Side-chain replacements in an antibody Fv against a fungal A/B barrel protein

The surface covered by the binder comprised a largely charged helical stretch, a more nonpolar loop following it, and a tyrosine on a nearby strand. It belonged to a stress-response A/B barrel domain-containing protein from Pezizomycotina.

Target sequence: MSKIYRVTLFKLPKEEDINGVLPKYAALKDEAKKDGKPYILSASASRIHQDPRNQGFTVCATTSFASLDDMRYYDNEDEAHGAIKTYLKQRVEGPPLMVYMDKE

Starting antibody Fv: VH: QLQLQESGPGLVKPSETLTLTCTVSGGKIWFSIYYWVWIRQPPGKGLEWIGHIGILDFTIYNPSLKSRVTVSVDTSKNQFSLKLNSVAATDTALYYCARADLLDHAGAIDIWGQGTLVTVSS VL: QSALTQPASVSGSPGQSITISCTGTSSDVGNLNFVSWYQQHPGKAPELMIYKVSSRPSGVSDRFSGSKSGNTASLTISGLQAEDEADYYCSSYTPNRKYVFGGGTKLTVL

Predicted complex (target, then binder):
Amino acid sequence: MSKIYRVTLFKLPKEEDINGVLPKYAALKDEAKKDGKPYILSASASRIHQDPRNQGFTVCATTSFASLDDMRYYDNEDEAHGAIKTYLKQRVEGPPLMVYMDKE
Amino acid sequence: QLQLQESGPGLVKPSETLTLTCTVSGGKIWFSIYYWVWIRQPPGKGLEWIGHIGILDFTIYNPSLKSRVTVSVDTSKNQFSLKLNSVAATDTALYYCARADLLDHAGAIDIWGQGTLVTVSS
Amino acid sequence: QSALTQPASVSGSPGQSITISCTGTSSDVGNLNFVSWYQQHPGKAPELMIYKVSSRPSGVSDRFSGSKSGNTASLTISGLQAEDEADYYCSSYTPNRKYVFGGGTKLTVL
């Protein structure tokens, strides 16, 4: 199975909330563990430039995994990702947009 | 194995609020790849989606019921709940809680509770 | 939310193949939308038989198959058996993250 690339867009209207989430994604690769070992291939988040085509999205998070099973663990079990979800829960304006794909 | 069990009153008077709770065992509710779903089936009739709760507690409801329905989650009890306001005889049905699996089953409803009958009667 | 159209009933003899149709619109059955099928025996909860139009979950017999053409999905049951007698529901998961069910089909095995 090919590597999995994942893009998640968030609507965080407050600058302070954007500033709070970016370092959490920056630390994610090092903090996230599966069987005590790092498993996330890459993780980062960036501000989205203002543009009328943005549909209100302000943060883009990118993550990648060696397999779909690792992404399943990321969603179901990972405590570091869980902490990010808890942070976002009261701060996002609407549902995130999430897509994932194989590397071609 | 993840299991779902509905609980709540079997009889509700017209104009009152129906409250049902689904207890989830063998797994956790709050992760981003599932919807937690309420579905009903009037006696002798088909299935009707009521609504669901998903990532970051966002909810989506059947437009025909949206003004009367609330779905919520209590992660500390591993439960999610349905409130249906102002019930009438047409709300008499077998009520199911269920899980939709967005990742492995493309949003299909892969786990169903046993169902609980709710009768709306004076 | 409009229901998807299914025949009210179908019947077949043991060993035959039968097909149940599920007709909707481009916004529910058509385009990129997925269709699932559920089997419900009397007094029991529904059970997932087909997801993503044509995929079988673990434990479901390969006698069950699904397909889609345009705005119509189909469930085919080959080698019909007495235990296949049940109600069958199609469902679509729309782009707006809503669910719509068909009206259901009663399958009788004669």

All structures and binding outcomes described here were predicted by computation, and none was measured. Residues were numbered sequentially along each chain, without a standard antibody scheme. The starting design met the target through its three heavy-chain loops, CDR-H1, CDR-H2 and CDR-H3. Each trial was made on the running best and compared with it.

(1) Heavy-chain p.Ile33Tyr replaced a CDR-H1 isoleucine that rested against target Asp75. The calculation strongly disfavored it, and the starting design remained the running best. No reliable pose emerged, possibly because there was too little room for an aromatic ring beside the target helix.

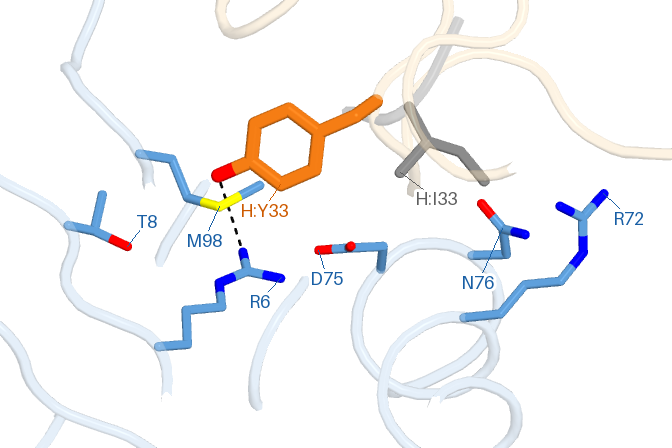
Heavy-chain p.Ile33Tyr is shown with the old side chain in gray, the new one in orange, and target residues including Arg72, Asp75 and Asn76 in blue. Here and below, any dashes link polar atoms that lie close in one sampled model; a bond that most other predictions lack is treated as absent in the text.

(2) In CDR-H2, heavy-chain p.Phe58Asn put a small amide in place of a ring that lay across target Val92, Gly94 and Pro95. This replacement was heavily disfavored and was dropped. The complex could not be modelled with confidence. Asparagine probably lacked the broad nonpolar face needed to cover this loop.

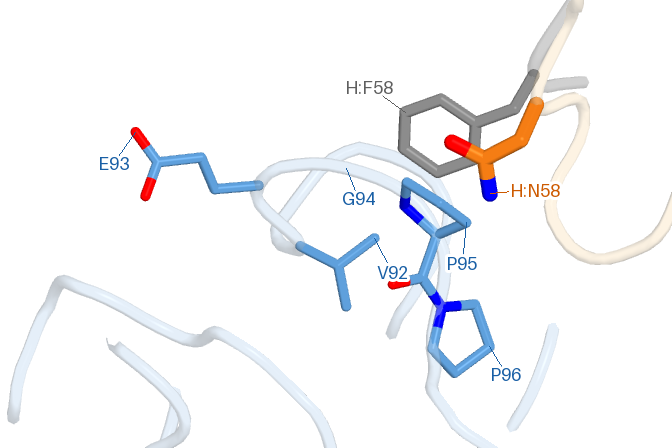
Heavy-chain p.Phe58Asn is shown beside the target loop from Val92 to Pro96.

(3) Heavy-chain p.Asp57Ser changed the CDR-H2 aspartate that touched target Lys89 and formed a salt bridge with it. The variant was disfavored by the calculation and set aside. Its placement on the target was uncertain, but loss of the charge pair was the likely cause, since serine is neutral.

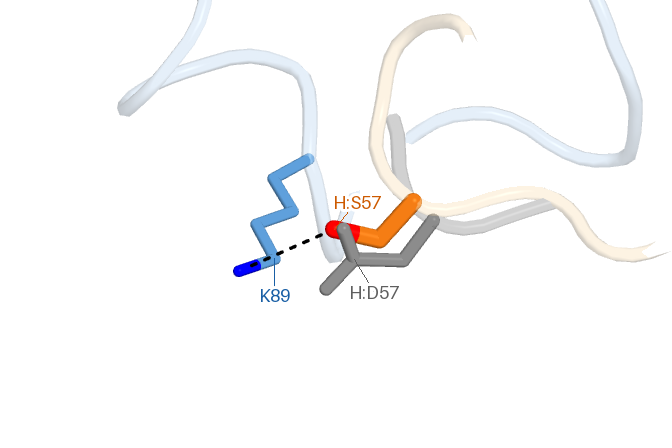
Heavy-chain p.Asp57Ser is shown with target Lys89.

(4) Heavy-chain p.Phe58Asp and p.Leu103Val were made together. The phenylalanine had covered target Val92, Gly94 and Pro95, while the CDR-H3 leucine had lain against target Met71, Arg72 and Tyr100. The pair was disfavored by a wide margin, and neither was kept. No dependable pose was obtained. A charge facing the nonpolar loop and a shorter reach from CDR-H3 could each have contributed.

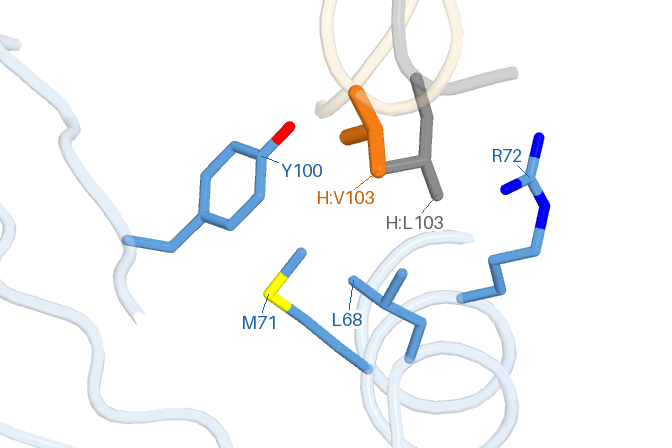
Heavy-chain p.Leu103Val is shown among target Leu68, Met71, Arg72 and Tyr100.

(5) Heavy-chain p.Asp104Gln exchanged the CDR-H3 aspartate paired with target Arg72 for a longer, neutral amide. The calculation disfavored the change, leaving the running best as it was. The binding geometry was unresolved. Glutamine can hydrogen-bond to arginine but cannot form a salt bridge, which plausibly explained the result.

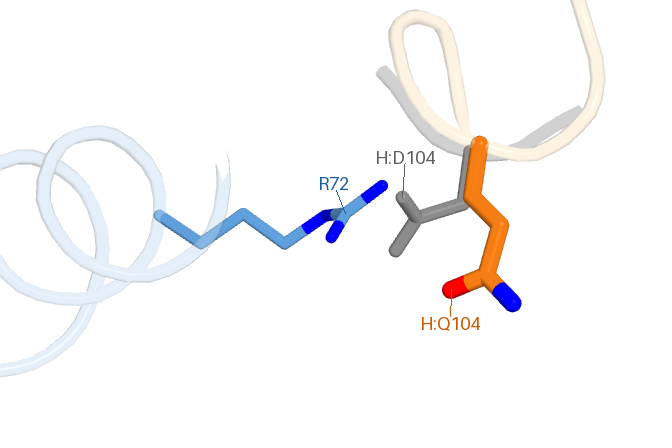
Heavy-chain p.Asp104Gln is shown with target Arg72.

(6) Heavy-chain p.Leu103Gln placed a polar side chain where leucine had contacted target Met71, Arg72 and Tyr100. It was favored by the calculation and became the running best. The glutamine made only light contact with target Leu68, Met71, Arg72, Asp75 and Tyr100, so tighter packing did not explain the gain. A flexible amide may have suited this partly charged patch better than a branched hydrocarbon.

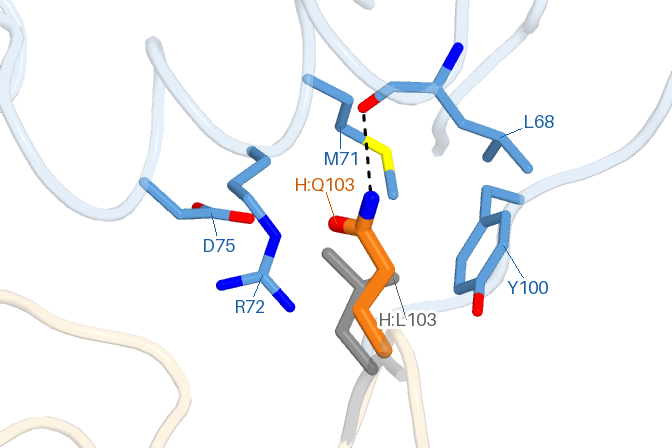
Heavy-chain p.Leu103Gln is shown among target Leu68, Met71, Arg72, Asp75 and Tyr100.

(7) Heavy-chain p.Leu56Phe enlarged a CDR-H2 leucine that, in the running best, sat among target Lys85, Leu88, Val92 and Pro96. The calculation neither favored nor disfavored it appreciably, and leucine was retained. Phenylalanine kept those contacts and also reached target Lys89. The site appeared to accept a larger nonpolar group without rewarding it.

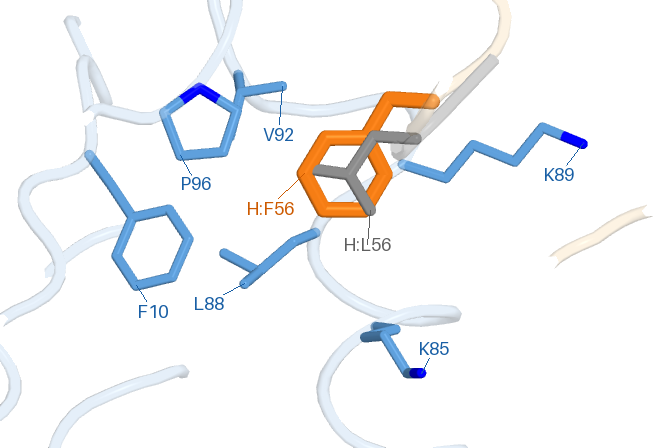
Heavy-chain p.Leu56Phe is shown with target Phe10, Lys85, Leu88, Lys89, Val92 and Pro96.

(8) Heavy-chain p.Phe31Met altered a CDR-H1 residue that then lay against target Gly82 and Lys85 and hydrogen-bonded to that lysine through its backbone. The replacement was disfavored and was not carried forward. Methionine found no stable contact. Instead, heavy-chain Trp30 met target Asn76, and heavy-chain Ser32 hydrogen-bonded to target Lys85 and the Asp75 backbone. The loop seemed to have shifted without making up for the lost interactions.

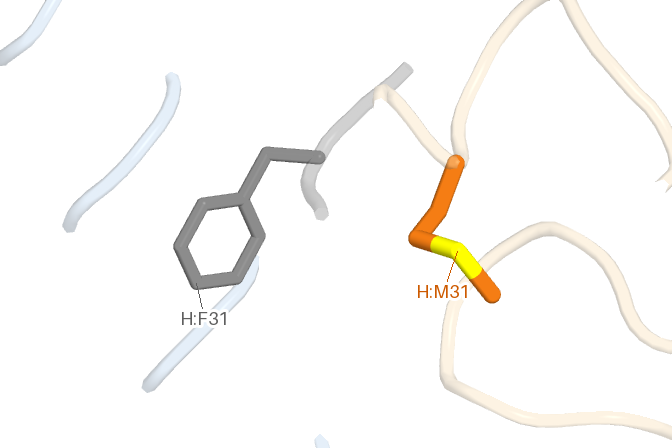
Heavy-chain p.Phe31Met is shown with the old binder laid onto the new pose and no target residue close enough to draw.

(9) Heavy-chain p.Leu56Asp was combined with heavy-chain p.Asp101Asn. The leucine had contacted target Lys85, Leu88, Val92 and Pro96, whereas the CDR-H3 aspartate had no consistent partner on the target. Strongly disfavored by the calculation, the combination was discarded. It gave no trustworthy pose. Burying a carboxylate among nonpolar groups was a plausible cost, although an effect of the CDR-H3 replacement could not be excluded.

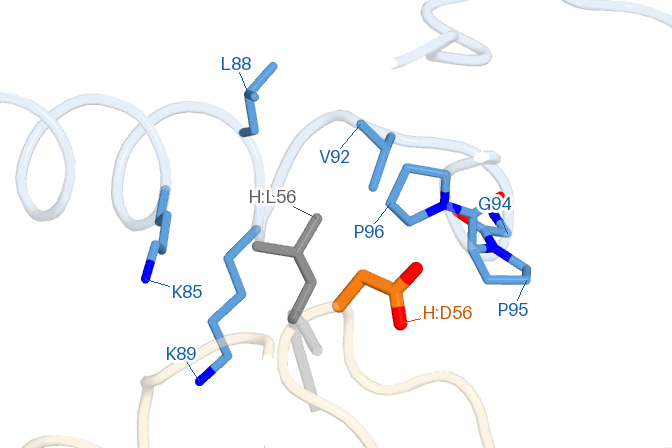
Heavy-chain p.Leu56Asp is shown with target residues including Lys85, Leu88, Lys89, Val92 and Pro96.

(10) Heavy-chain p.Ser32Tyr introduced a ring at a CDR-H1 serine that only grazed target Asp75, Asn76 and Lys85. The calculation disfavored it sharply, and serine stayed. The variant could not be positioned reliably. The serine's light contact may have concealed a confined space that could not hold tyrosine.

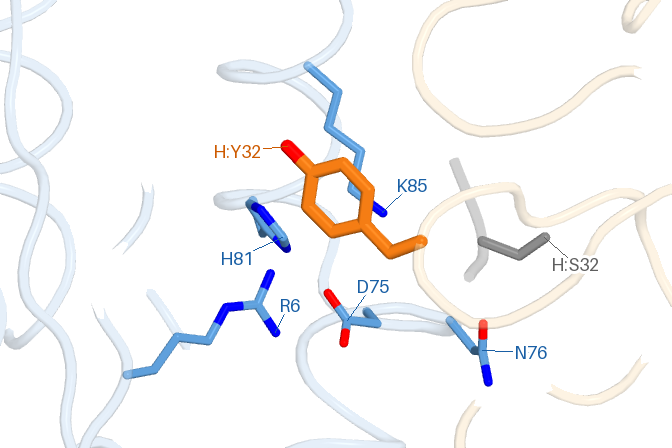
Heavy-chain p.Ser32Tyr is shown laid onto the earlier design's pose, near target Arg6, Asp75, Asn76, His81 and Lys85.

(11) This trial joined heavy-chain p.Ser32Trp and p.Gln103Asn. The serine had lightly touched target Asp75, Asn76 and Lys85, and the glutamine had brushed target Leu68, Met71, Arg72, Asp75 and Tyr100. Together they were strongly disfavored, and neither was adopted. Tryptophan lay against target Phe10, Asp75 and Lys85 and hydrogen-bonded to Asp75, while asparagine skimmed only target Met71 and Tyr100. Heavy-chain Leu56 lost target Lys85 and Pro96 and gained Lys89, and heavy-chain Phe58 gained target Glu93. These shifts suggested a disturbed CDR-H2 fit, which could not be assigned to either replacement alone.

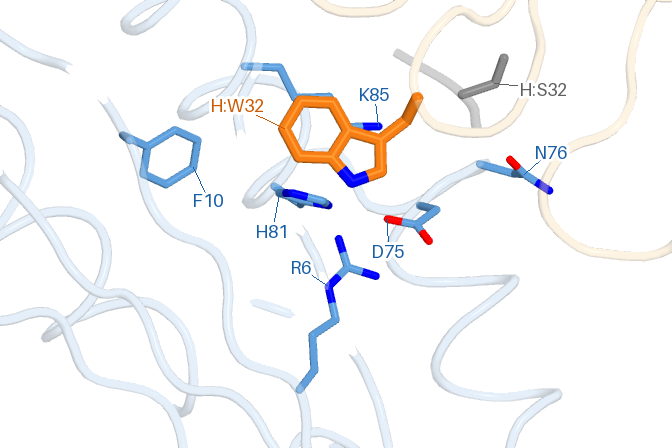
Heavy-chain p.Ser32Trp is shown with target residues including Phe10, Asp75, Asn76 and Lys85.

(12) Heavy-chain p.Leu56Thr put a shorter, hydroxyl-bearing residue where leucine had met target Lys85, Leu88, Val92 and Pro96. It was heavily disfavored by the calculation, so the running best stood. No convincing pose was found. Threonine was probably too short and too polar to fill this site between helix and loop.

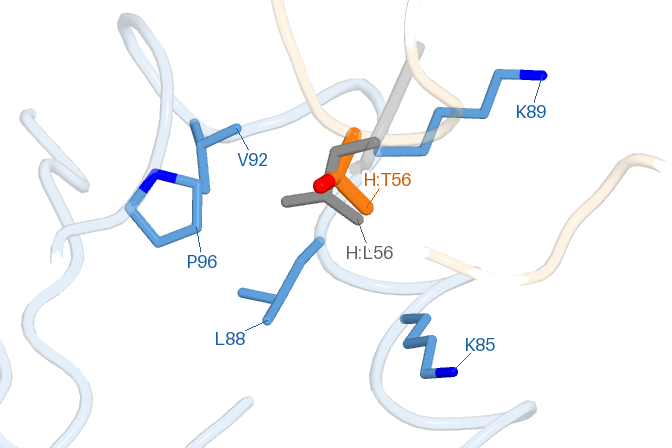
Heavy-chain p.Leu56Thr is shown with target Lys85, Leu88, Lys89, Val92 and Pro96.

(13) Heavy-chain p.Phe31Ile substituted a branched aliphatic residue for the phenylalanine that touched target Gly82 and Lys85 and made a backbone hydrogen bond to the latter. The calculation disfavored this variant, and it was dropped. Isoleucine made no lasting contact, although heavy-chain Trp30 reached target Asn76, and heavy-chain Ser32 touched target Asp75 and hydrogen-bonded to Lys85. As with methionine, a hydrophobic side chain left without a partner may have offset the neighbors' gains.

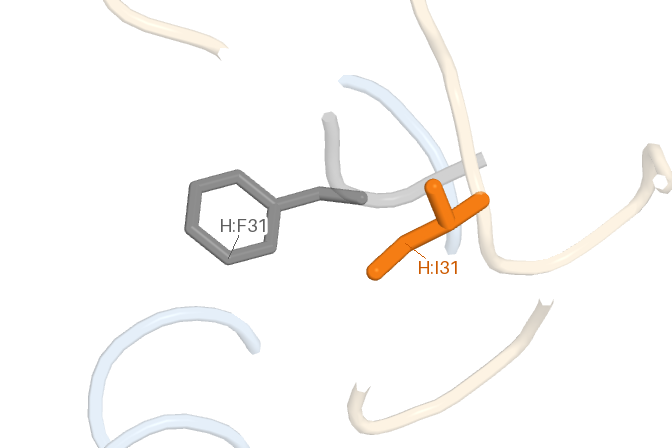
Heavy-chain p.Phe31Ile is shown with the old binder overlaid on the new pose and no target residue within drawing distance.

(14) Heavy-chain p.Asp57Tyr placed an aromatic residue at the aspartate salt-bridged to target Lys89. The change was disfavored, and aspartate was kept. Tyrosine still leaned on the lysine but offered no opposing charge. Together with the serine variant, this suggested that the charge mattered beyond simple contact.

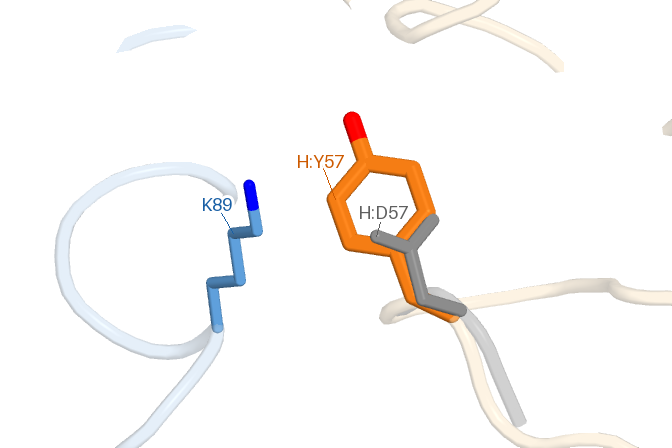
Heavy-chain p.Asp57Tyr is shown with target Lys89.

(15) Heavy-chain p.Leu56Tyr brought a phenol into the leucine's site among target Lys85, Leu88, Val92 and Pro96. The calculation disfavored it, and the running best was unchanged. Tyrosine preserved those contacts and added target Phe10 and Lys89. Heavy-chain Trp30 also met target Asn76, while heavy-chain Ser32 touched target Asp75 and hydrogen-bonded to its backbone. Because phenylalanine had been tolerated, the likely liability was a hydroxyl in nonpolar surroundings.

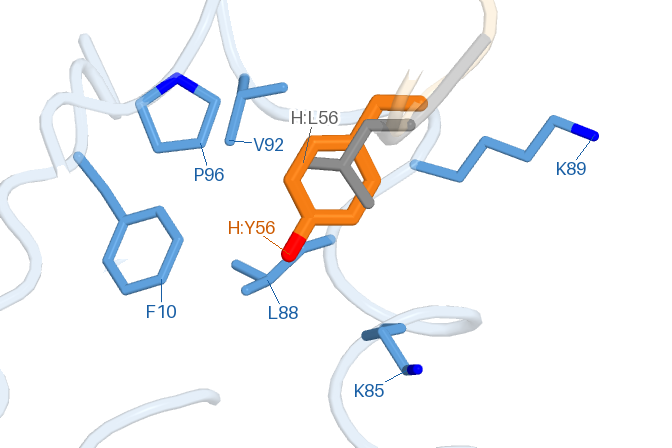
Heavy-chain p.Leu56Tyr is shown with target Phe10, Lys85, Leu88, Lys89, Val92 and Pro96.

(16) Heavy-chain p.Ile33Asn replaced the isoleucine that rested on target Asp75 and hydrogen-bonded through its backbone to target Asn76. Favored by the calculation, it joined heavy-chain Gln103 in the running best. Asparagine itself only brushed those two target residues, but heavy-chain Ser32 gained hydrogen bonds to the target Asp75 backbone, including a link between the main chains. A compact polar residue may have let CDR-H1 settle more closely against the helix.

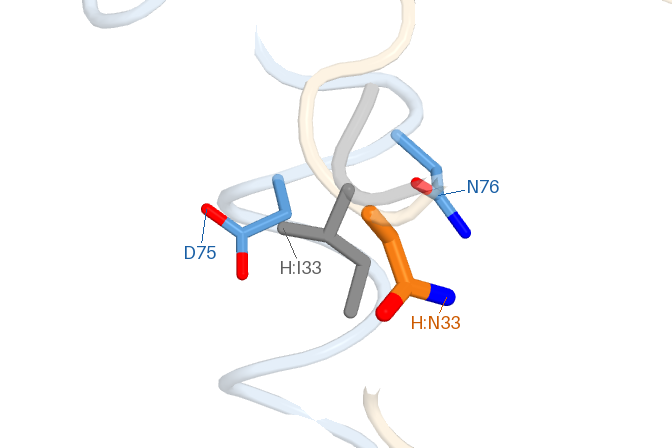
Heavy-chain p.Ile33Asn is shown with target Asp75 and Asn76.

(17) Heavy-chain p.Phe58Val exchanged the ring over target Val92, Gly94 and Pro95 for a smaller hydrophobic group. It was disfavored by a large margin and was not retained. Valine still contacted target Gly94 and Pro95 but no longer reached Val92. Nonpolar character alone thus appeared insufficient without the size to span the loop.

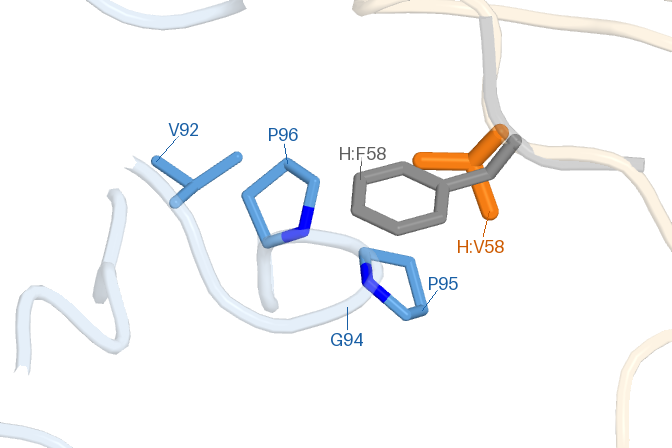
Heavy-chain p.Phe58Val is shown with target Val92, Gly94, Pro95 and Pro96.

(18) Heavy-chain p.Phe31Gly was paired with light-chain p.Val35Leu. By this stage the phenylalanine lay against target Asn76, and the CDR-L1 valine had no persistent target contact. The calculation favored the pair, and both were carried forward. Glycine grazed target Asp75 and Asn76, while the leucine remained without a steady partner. Heavy-chain Trp30 gained contact with target Asn76 and Glu77, and the backbone of heavy-chain Asn33 hydrogen-bonded to target Asn76. Glycine's backbone freedom may have helped its neighbors engage, but the effects of the two replacements were not separated.

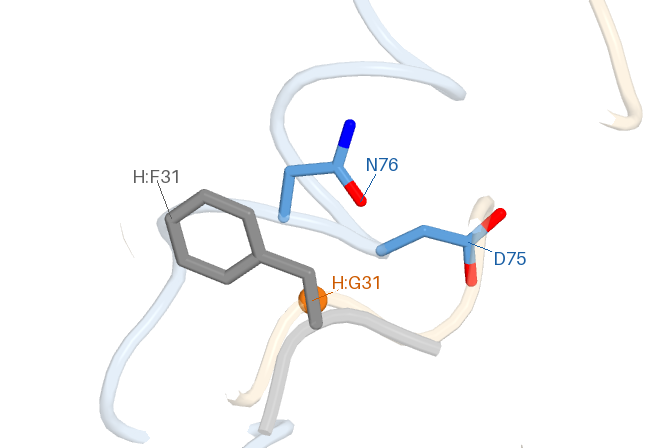
Heavy-chain p.Phe31Gly is shown with target Asp75 and Asn76.

The design from trial 18 was the best overall and was strongly favored by the calculation over the start. It carried heavy-chain p.Phe31Gly, p.Ile33Asn and p.Leu103Gln, together with light-chain p.Val35Leu.

Final antibody Fv: VH: QLQLQESGPGLVKPSETLTLTCTVSGGKIWGSNYYWVWIRQPPGKGLEWIGHIGILDFTIYNPSLKSRVTVSVDTSKNQFSLKLNSVAATDTALYYCARADLQDHAGAIDIWGQGTLVTVSS VL: QSALTQPASVSGSPGQSITISCTGTSSDVGNLNFLSWYQQHPGKAPELMIYKVSSRPSGVSDRFSGSKSGNTASLTISGLQAEDEADYYCSSYTPNRKYVFGGGTKLTVL

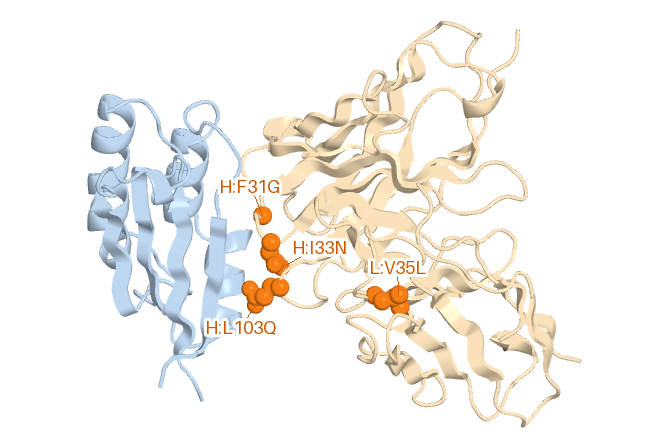
The whole final complex is shown with the target in pale blue, the binder in pale orange, and side chains that differ from the start as orange spheres.

The predictions favored a heavy-chain interface with a nonpolar anchor in CDR-H2. Heavy-chain position 58 was best served by phenylalanine spanning target Val92, Gly94 and Pro95, with heavy-chain Ile55 nearby on target Pro96. Heavy-chain position 56 accepted leucine or phenylalanine against target Leu88, Val92 and the adjacent lysines. Aspartates were preferred at heavy-chain positions 57 and 104, where they formed salt bridges with target Lys89 and Arg72, respectively.

Along the helical surface from target Leu68 to Glu77, the predictions leaned toward polar side chains and backbone hydrogen bonds. In the final model, heavy-chain Gln103 hydrogen-bonded to the target Leu68 backbone and rested on Met71. The small heavy-chain residues Ser32 and Asn33 together bonded to target Asp75, Asn76 and Lys85, while heavy-chain Trp30 and Tyr34 both lay against target Asn76. Glycine at heavy-chain position 31 was supported only in combination with the light-chain replacement.

On the heavy chain, the predictions argued against large rings at positions 32 and 33, methionine or isoleucine at 31, polar groups at 56, smaller residues at 58, and loss of the negative charge at 57 or 104. Added contacts alone did not ensure better predicted binding, which appeared to depend more on matching each side chain's size, polarity and charge to its part of the target.